# A Minibinder for a Death-on-Curing Family Toxin

The target was a type II toxin-antitoxin system death-on-curing family toxin from Acidobacteriota.

Target sequence: METDGVVYLEFDEAVWLHFQLMWDWGETRIGIDRRELVESALARPQQEANFAKSDVVRQAATLCFGLVKNHPWRGGNKRTATYLMRVFLMLNGFDLDYEVEDAVEMVLAVESDKWKVDEIESWLRSRVRMLSA

Starting binder: MSEEERRRRETEDRLAEEAAEFFQKARELLGESPERAISYLEKVLEKFSKRPDPESFLTRMVMAKARAVLAELRAQ

Folding the sequences together gives this model.
């Protein structure tokens, strides 16, 4: 789904990316606990943009926040949240470069309520660059 | 929510469960026996080719993945 030129992840695309990631990491806890928790997280970027006219980077932060807090997958929630956020950014013209350990620390801060969308956004802005301007 | 939308979502949910089972079982069999993995992957391709939703993204991706893994196994 596209709105104002932004490419959004659909439910089945997010599910496939989760499966592919779990396959690549050899994780056996694969699948969805609840469909609506995936859908809710995937809807946040567009809702944020419609309400606040947020740019793609803030929308990616909102996506990541929703996936971390909703915990919609049977396993690999930290990895999937980070990966889907990265794919969302790449679909919209941004490369994201990070060390796995830094992403784990970011997600743990969100899980412990120390970080919210604003902190994820700041974390992203120091790590994104445009792919092709 | 319309009845059509509800039925479509239920079909997608069943597909997602079948796809998750495929990923789990295929990975397991690859670690145990290539012959059993090949047999299972062939059954997956047949089962998914007969689904009512052949154009569904997940159906196409599971079938593409199964074909790719089979090609790797048969090349060994």
């Amino acid at each position: 789904m596209e709105t104002d030129g932004v490419v959004y992840l659909e439910f089945d695309e997010a599910v496939w990316l989760h499966f592919q990631l779990m396959w690549d990491w050899g994780e056996t806890r694969i699948g969805i606990d609840r469909r609506e928790l995936v859908e809710s997280a995937l809807a946040r970027p567009q809702q944020e943009a419609n309400f606040a006219k947020s740019d793609v980077v803030r929308q990616a932060a909102t996506l990541c926040f929703g996936l971390v807090k909703n915990h919609p997958w049977r396993g690999g929630n930290k990895r999937t949240a980070t990966y889907l956020m990265r794919v969302f950014l790449m679909l919209n013209g941004f490369d994201l470069d990070y060390e796995v350990e830094d992403a784990v620390e970011m997600v743990l801060a969100v899980e412990s309520d120390k970080w919210k969308v604003d902190e994820i956004e700041s974390w992203l802005r120091s790590r994104v660059r445009m792919l092709s301007a | 929510m319309s009845e059509e939308e509800r039925r479509r979502r239920e079909t997608e949910d069943r597909l997602a469960e079948e796809a998750a089972e495929f990923f789990q079982k295929a990975r397991e069999l690859l670690g145990e026996s290539p012959e059993r993995a090949i047999s299972y992957l062939e059954k997956v391709l047949e089962k998914f080719s007969k689904r009512p939703d052949p154009e569904s993204f997940l159906t196409r991706m599971v079938m593409a993945k199964a074909r790719a893994v089979l090609a790797e196994l048969r090349a060994q």

All structures and binding effects here are model predictions, and experiments might show otherwise.

## Around the target's Trp16 and Arg74

Adding E17Q+F57H to the starting binder, the first baseline, was predicted to make binding far weaker. Binder Glu17, on helix 1, had formed a salt bridge with target Arg74, while Phe57, on helix 3, had rested against target Asp12, Glu13 and Trp16. Glutamine lacks the charge and histidine is more polar than phenylalanine, but the design could not be placed reliably, leaving the cause open.

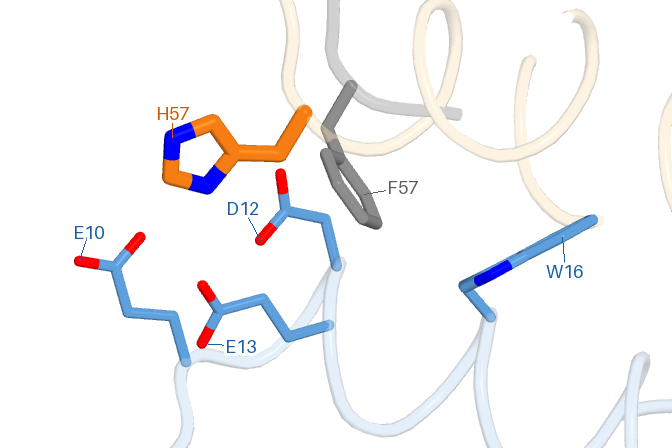
F57H near target Asp12, Glu13 and Trp16, with the old side chain gray, the new one orange and target residues blue. In every panel, a dashed line is a polar contact in that particular model; the text counts only contacts that most of the models share.

The next design, E17M+F57M, also sharply worsened predicted binding. Methionine offers neither a charge for target Arg74 nor a flat ring for target Trp16. No dependable complex emerged to show which loss mattered.

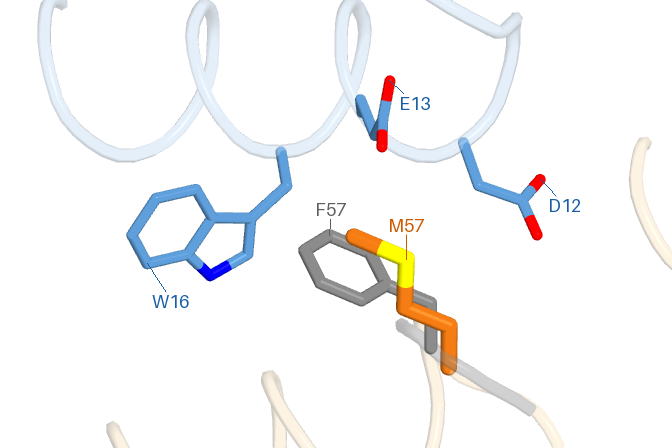
F57M beside target Asp12, Glu13 and Trp16.

For the F57L+K65L design, computed affinity declined steeply. Binder Leu57 kept only the contact with target Asp12. On the same helix, Lys65 had lain against target Trp16 and Trp23, whereas Leu65 met Trp16, Phe19 and Gln20. Binder Phe23 also lost both tryptophans, and Gln24 lost its hydrogen bond to the backbone of target Thr28, suggesting that the disturbance had spread to helix 1.

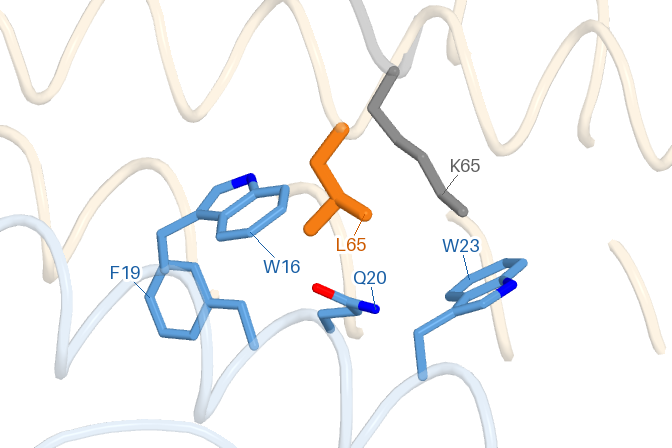
K65L among target Trp16, Phe19, Gln20 and Trp23.

In silico, the affinity of L58K+M61Y fell far below the baseline, and its placement was uncertain. On binder helix 3, Leu58 had nestled against target Asp12, Val15 and Trp16, and Met61 against Trp16. Burying a charge or accommodating a bulky ring on this largely nonpolar surface may have been costly.

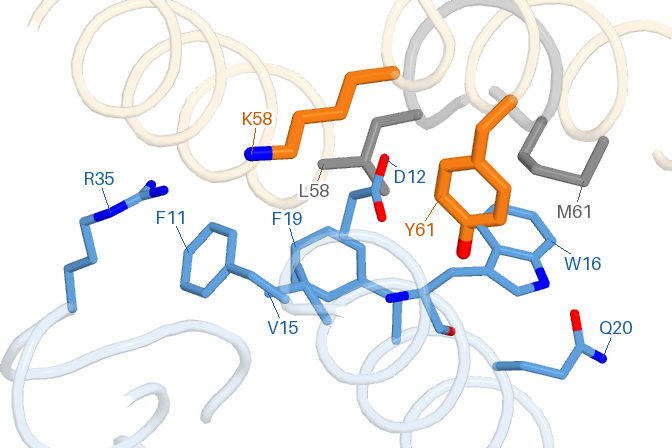
L58K+M61Y laid onto the earlier design's pose, near target Val15, Trp16 and Phe19.

Introducing E17Y+L58V was expected to weaken binding greatly, and it gave no trustworthy binding mode. Tyrosine could not reproduce the salt bridge to target Arg74, and the shorter valine may have fallen short of target Val15 and Trp16. The two effects could not be separated.

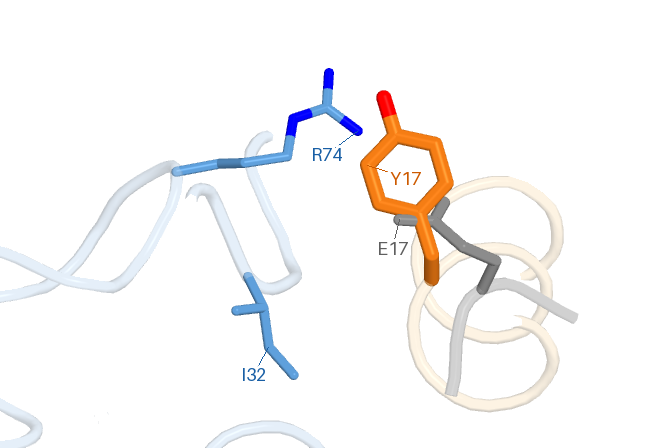
E17Y beside target Ile32 and Arg74.

## The flanks of the target's Phe19 and Trp23

The A20E+L30K design had much poorer predicted binding and no well-defined position on the target. On binder helix 1, Ala20 had fitted against target Phe19 and Ile30, and Leu30 against Trp23. Both changes put charges at hydrophobic contacts, where shedding water was probably unfavorable.

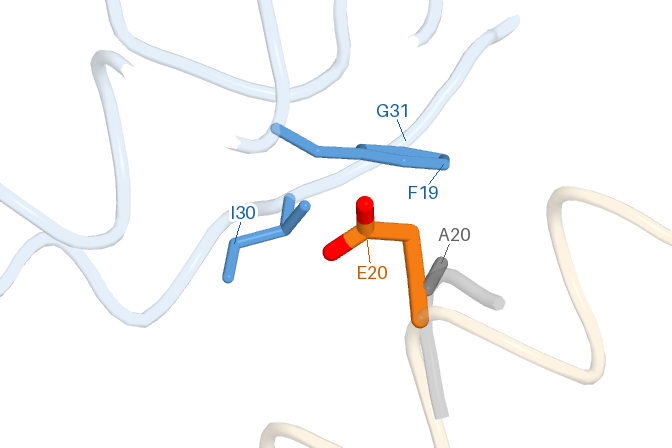
A20E laid onto the earlier design's pose, near target Phe19, Ile30 and Gly31.

For V62A+K65F, modelled affinity dropped sharply. Binder position 62, on helix 3, only grazed target Trp16 before and after, and Phe65 met the same tryptophans as Lys65. Binder Glu12 came near the like-charged target Asp12, but the contacts did little to explain so large a loss.

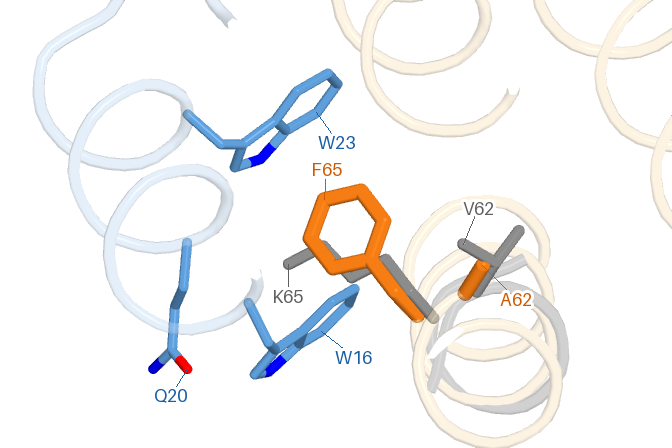
V62A+K65F near target Trp16, Gln20 and Trp23.

## Helix 1 along the target's Arg35 and Phe19

In simulation, D13P+A19E bound far more weakly than the baseline, without settling into a credible complex. Binder Asp13 had formed a salt bridge with target Arg35, and Ala19 had touched target Phe19. Proline removed the charge and may have distorted helix 1, while glutamate brought bulk and charge beside an aromatic ring.

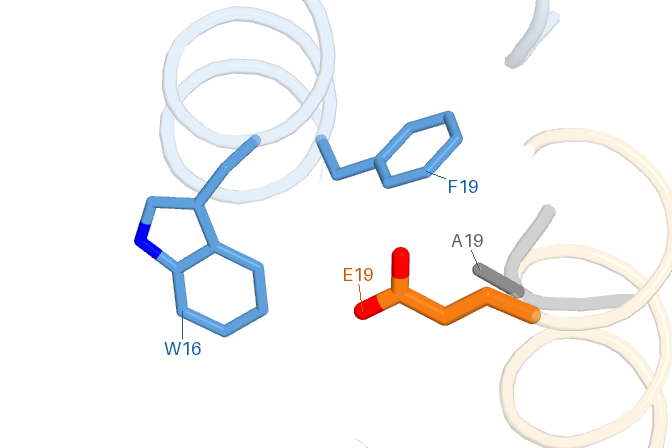
A19E laid onto the earlier design's pose, near target Trp16 and Phe19.

Adding R9E+A19E was likewise predicted to make binding much weaker, with the arrangement again unresolved. Binder Arg9 had lain against target Arg35, despite their like charges, and formed a salt bridge with target Glu39. Reversing its charge could have repelled Glu39, although the recurring A19E might have caused the loss alone.

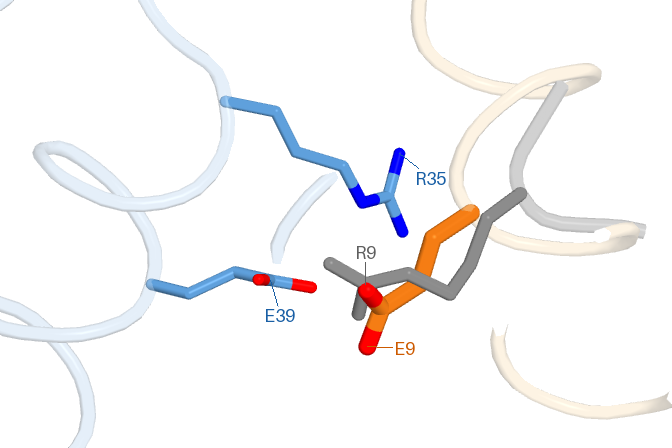
R9E laid onto the earlier design's pose, near target Arg35 and Glu39.

The A19G+G31K design improved predicted binding and became the baseline. Binder Gly19 only brushed target Phe19, and position 31, further along helix 1, made no lasting target contact as glycine or lysine. Glycine may have made room for the ring, or lysine may have steadied the helix, but neither was tested alone. Binder Glu12 again approached target Asp12, so that proximity was evidently tolerable.

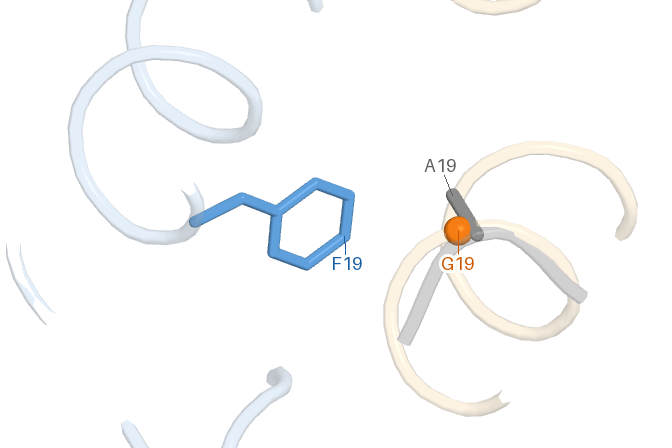
A19G beside target Phe19.

## The target's Thr28 loop and the binder's helix 3

For Q24N+K65N, computed affinity declined greatly, and the binder could not be positioned with confidence. In the baseline, binder Gln24 had hydrogen-bonded to the backbone of target Thr28, and Lys65 had lain against target Trp23. Asparagine is shorter than either and might have failed to reproduce those contacts. With leucine and phenylalanine also appearing in poor designs, position 65 seemed to suit lysine's long chain and charged tip.

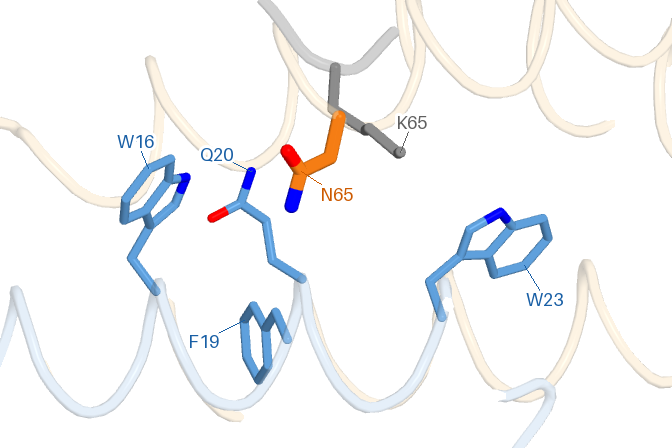
K65N near target Trp16, Phe19, Gln20 and Trp23.

In silico, the affinity of M61Q+A68E was on par with the baseline, which was retained. Binder Gln61 lay against target Trp16 as methionine had, suggesting that a flexible chain of similar size sufficed. Position 68, also on helix 3, had no persistent target contact before or after.

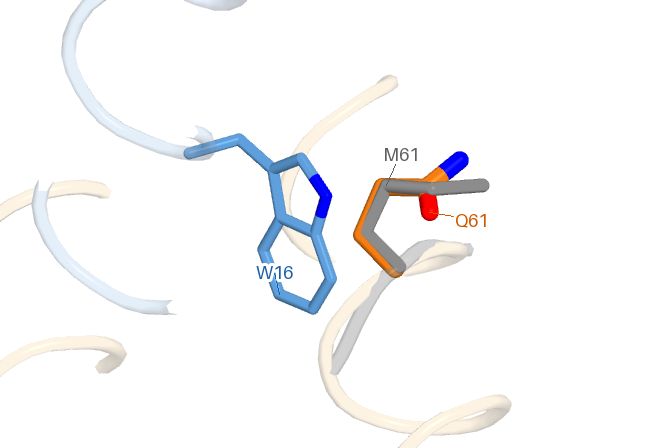
M61Q beside target Trp16.

Adding E17A+Q24S was expected to make little difference to binding, and the changes were not kept. Binder Ala17 gave up the salt bridge to target Arg74, while Ser24 preserved the hydrogen bond to the Thr28 backbone. Binder Arg27 and Glu28 gained contacts with target Gly26 and Thr28, respectively, perhaps compensating. The salt bridge thus appeared dispensable here, casting suspicion on the changes that had earlier accompanied substitutions of Glu17. Serine's tolerance also showed that shortness alone could not account for the Q24N result.

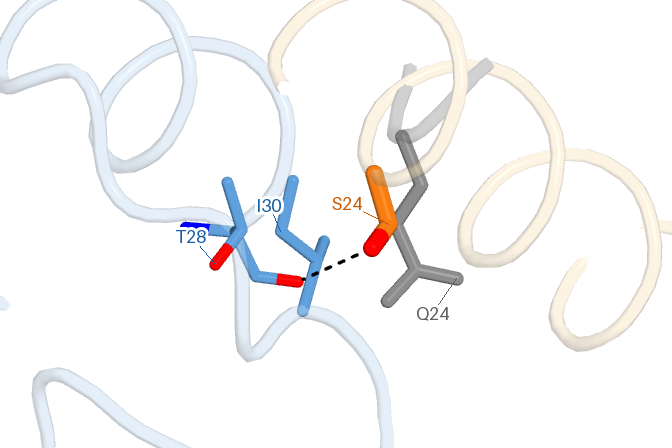
Q24S beside target Thr28 and Ile30.

## The target's aromatic residues, Phe11 to Trp23

The E12I+F57M design markedly worsened predicted binding and yielded no reliable complex. Binder Glu12 had touched target Phe11 and formed a salt bridge with Arg35, which isoleucine could not do. Methionine again removed the binder ring that had met target Asp12, Glu13 and Trp16, so either change could have been responsible.

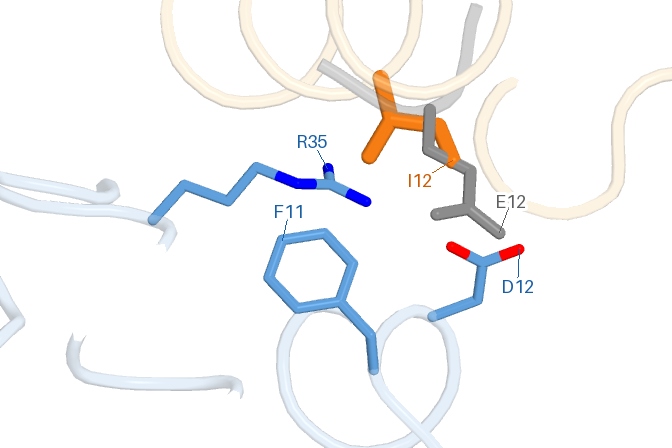
E12I near target Phe11, Asp12 and Arg35.

For R27V+F57I, modelled affinity fell steeply, and the binding geometry was uncertain. Binder Arg27 had lain against target Trp23 and hydrogen-bonded to its backbone, which a valine side chain cannot do. Every design replacing binder Phe57 had now fared badly, implying a need for its ring beside target Trp16, although each had carried a second change.

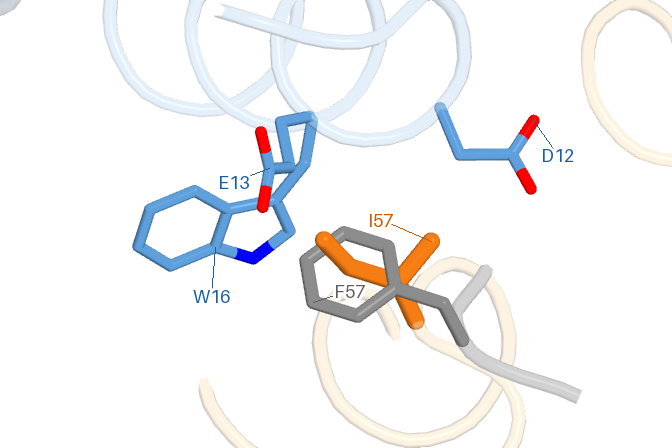
F57I beside target Asp12, Glu13 and Trp16.

In silico, the affinity of F23L+V62I improved over the baseline, and both changes were kept. On binder helix 1, Phe23 had touched target Trp16, Phe19, Trp23 and Ile30, whereas Leu23 retained Phe19 and Trp23. Ile62, like valine, only skimmed target Trp16, and binder Arg9 gained a backbone hydrogen bond with target Arg35. The smaller leucine and larger isoleucine may have let the helices seat more comfortably, but the credit could not be divided.

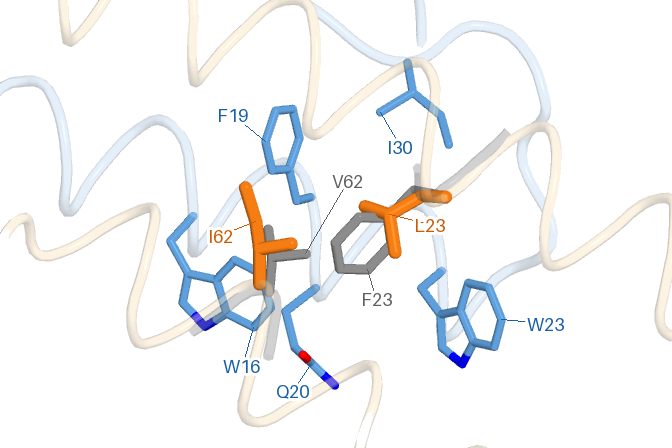
F23L+V62I near target Trp16, Phe19, Trp23 and Ile30.

## The interface as a whole

The best design carried A19G+F23L+G31K+V62I. It was predicted to bind far better than the starting binder, through a confidently modelled interface.

Final binder: MSEEERRRRETEDRLAEEGAEFLQKARELLKESPERAISYLEKVLEKFSKRPDPESFLTRMIMAKARAVLAELRAQ

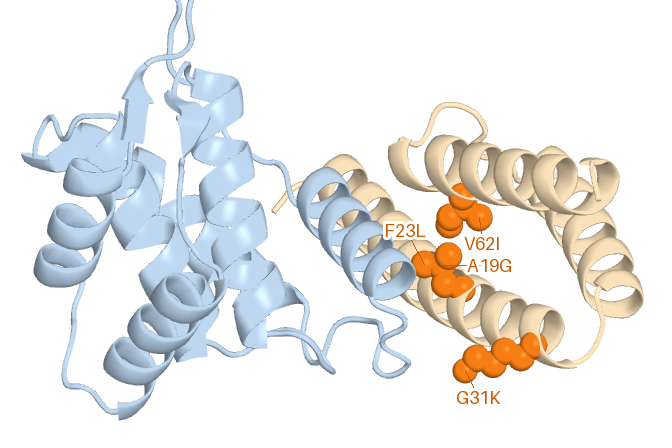
The final complex, with the target pale blue, the binder pale orange and side chains that differ from the start shown as orange spheres.

Because all changes came in pairs, preferences at single positions remained inferences. The predictions favored close, largely nonpolar coverage of target Trp16, Phe19 and Trp23. At Trp16, this meant the binder's aromatic Phe57, aliphatic Leu58 and a flexible methionine or glutamine at 61. At Phe19, it meant small residues at binder positions 19 and 20, with leucine at 23, paired with isoleucine at 62. Around Trp23, the binder supplied Ala26, Leu30, Val69 and the long chains of Arg27 and Lys65.

At the polar margins, the predictions favored keeping binder Glu12 and Asp13 opposite target Arg35, Arg9 opposite target Glu39, and glutamine or serine at 24 to bond with the target's Thr28 backbone. The salt bridge to target Arg74 looked optional. They argued against replacing binder Phe57 or Lys65, putting proline within helix 1, or placing charges at binder positions 19, 20, 30 and 58, which faced the target's hydrophobic surface.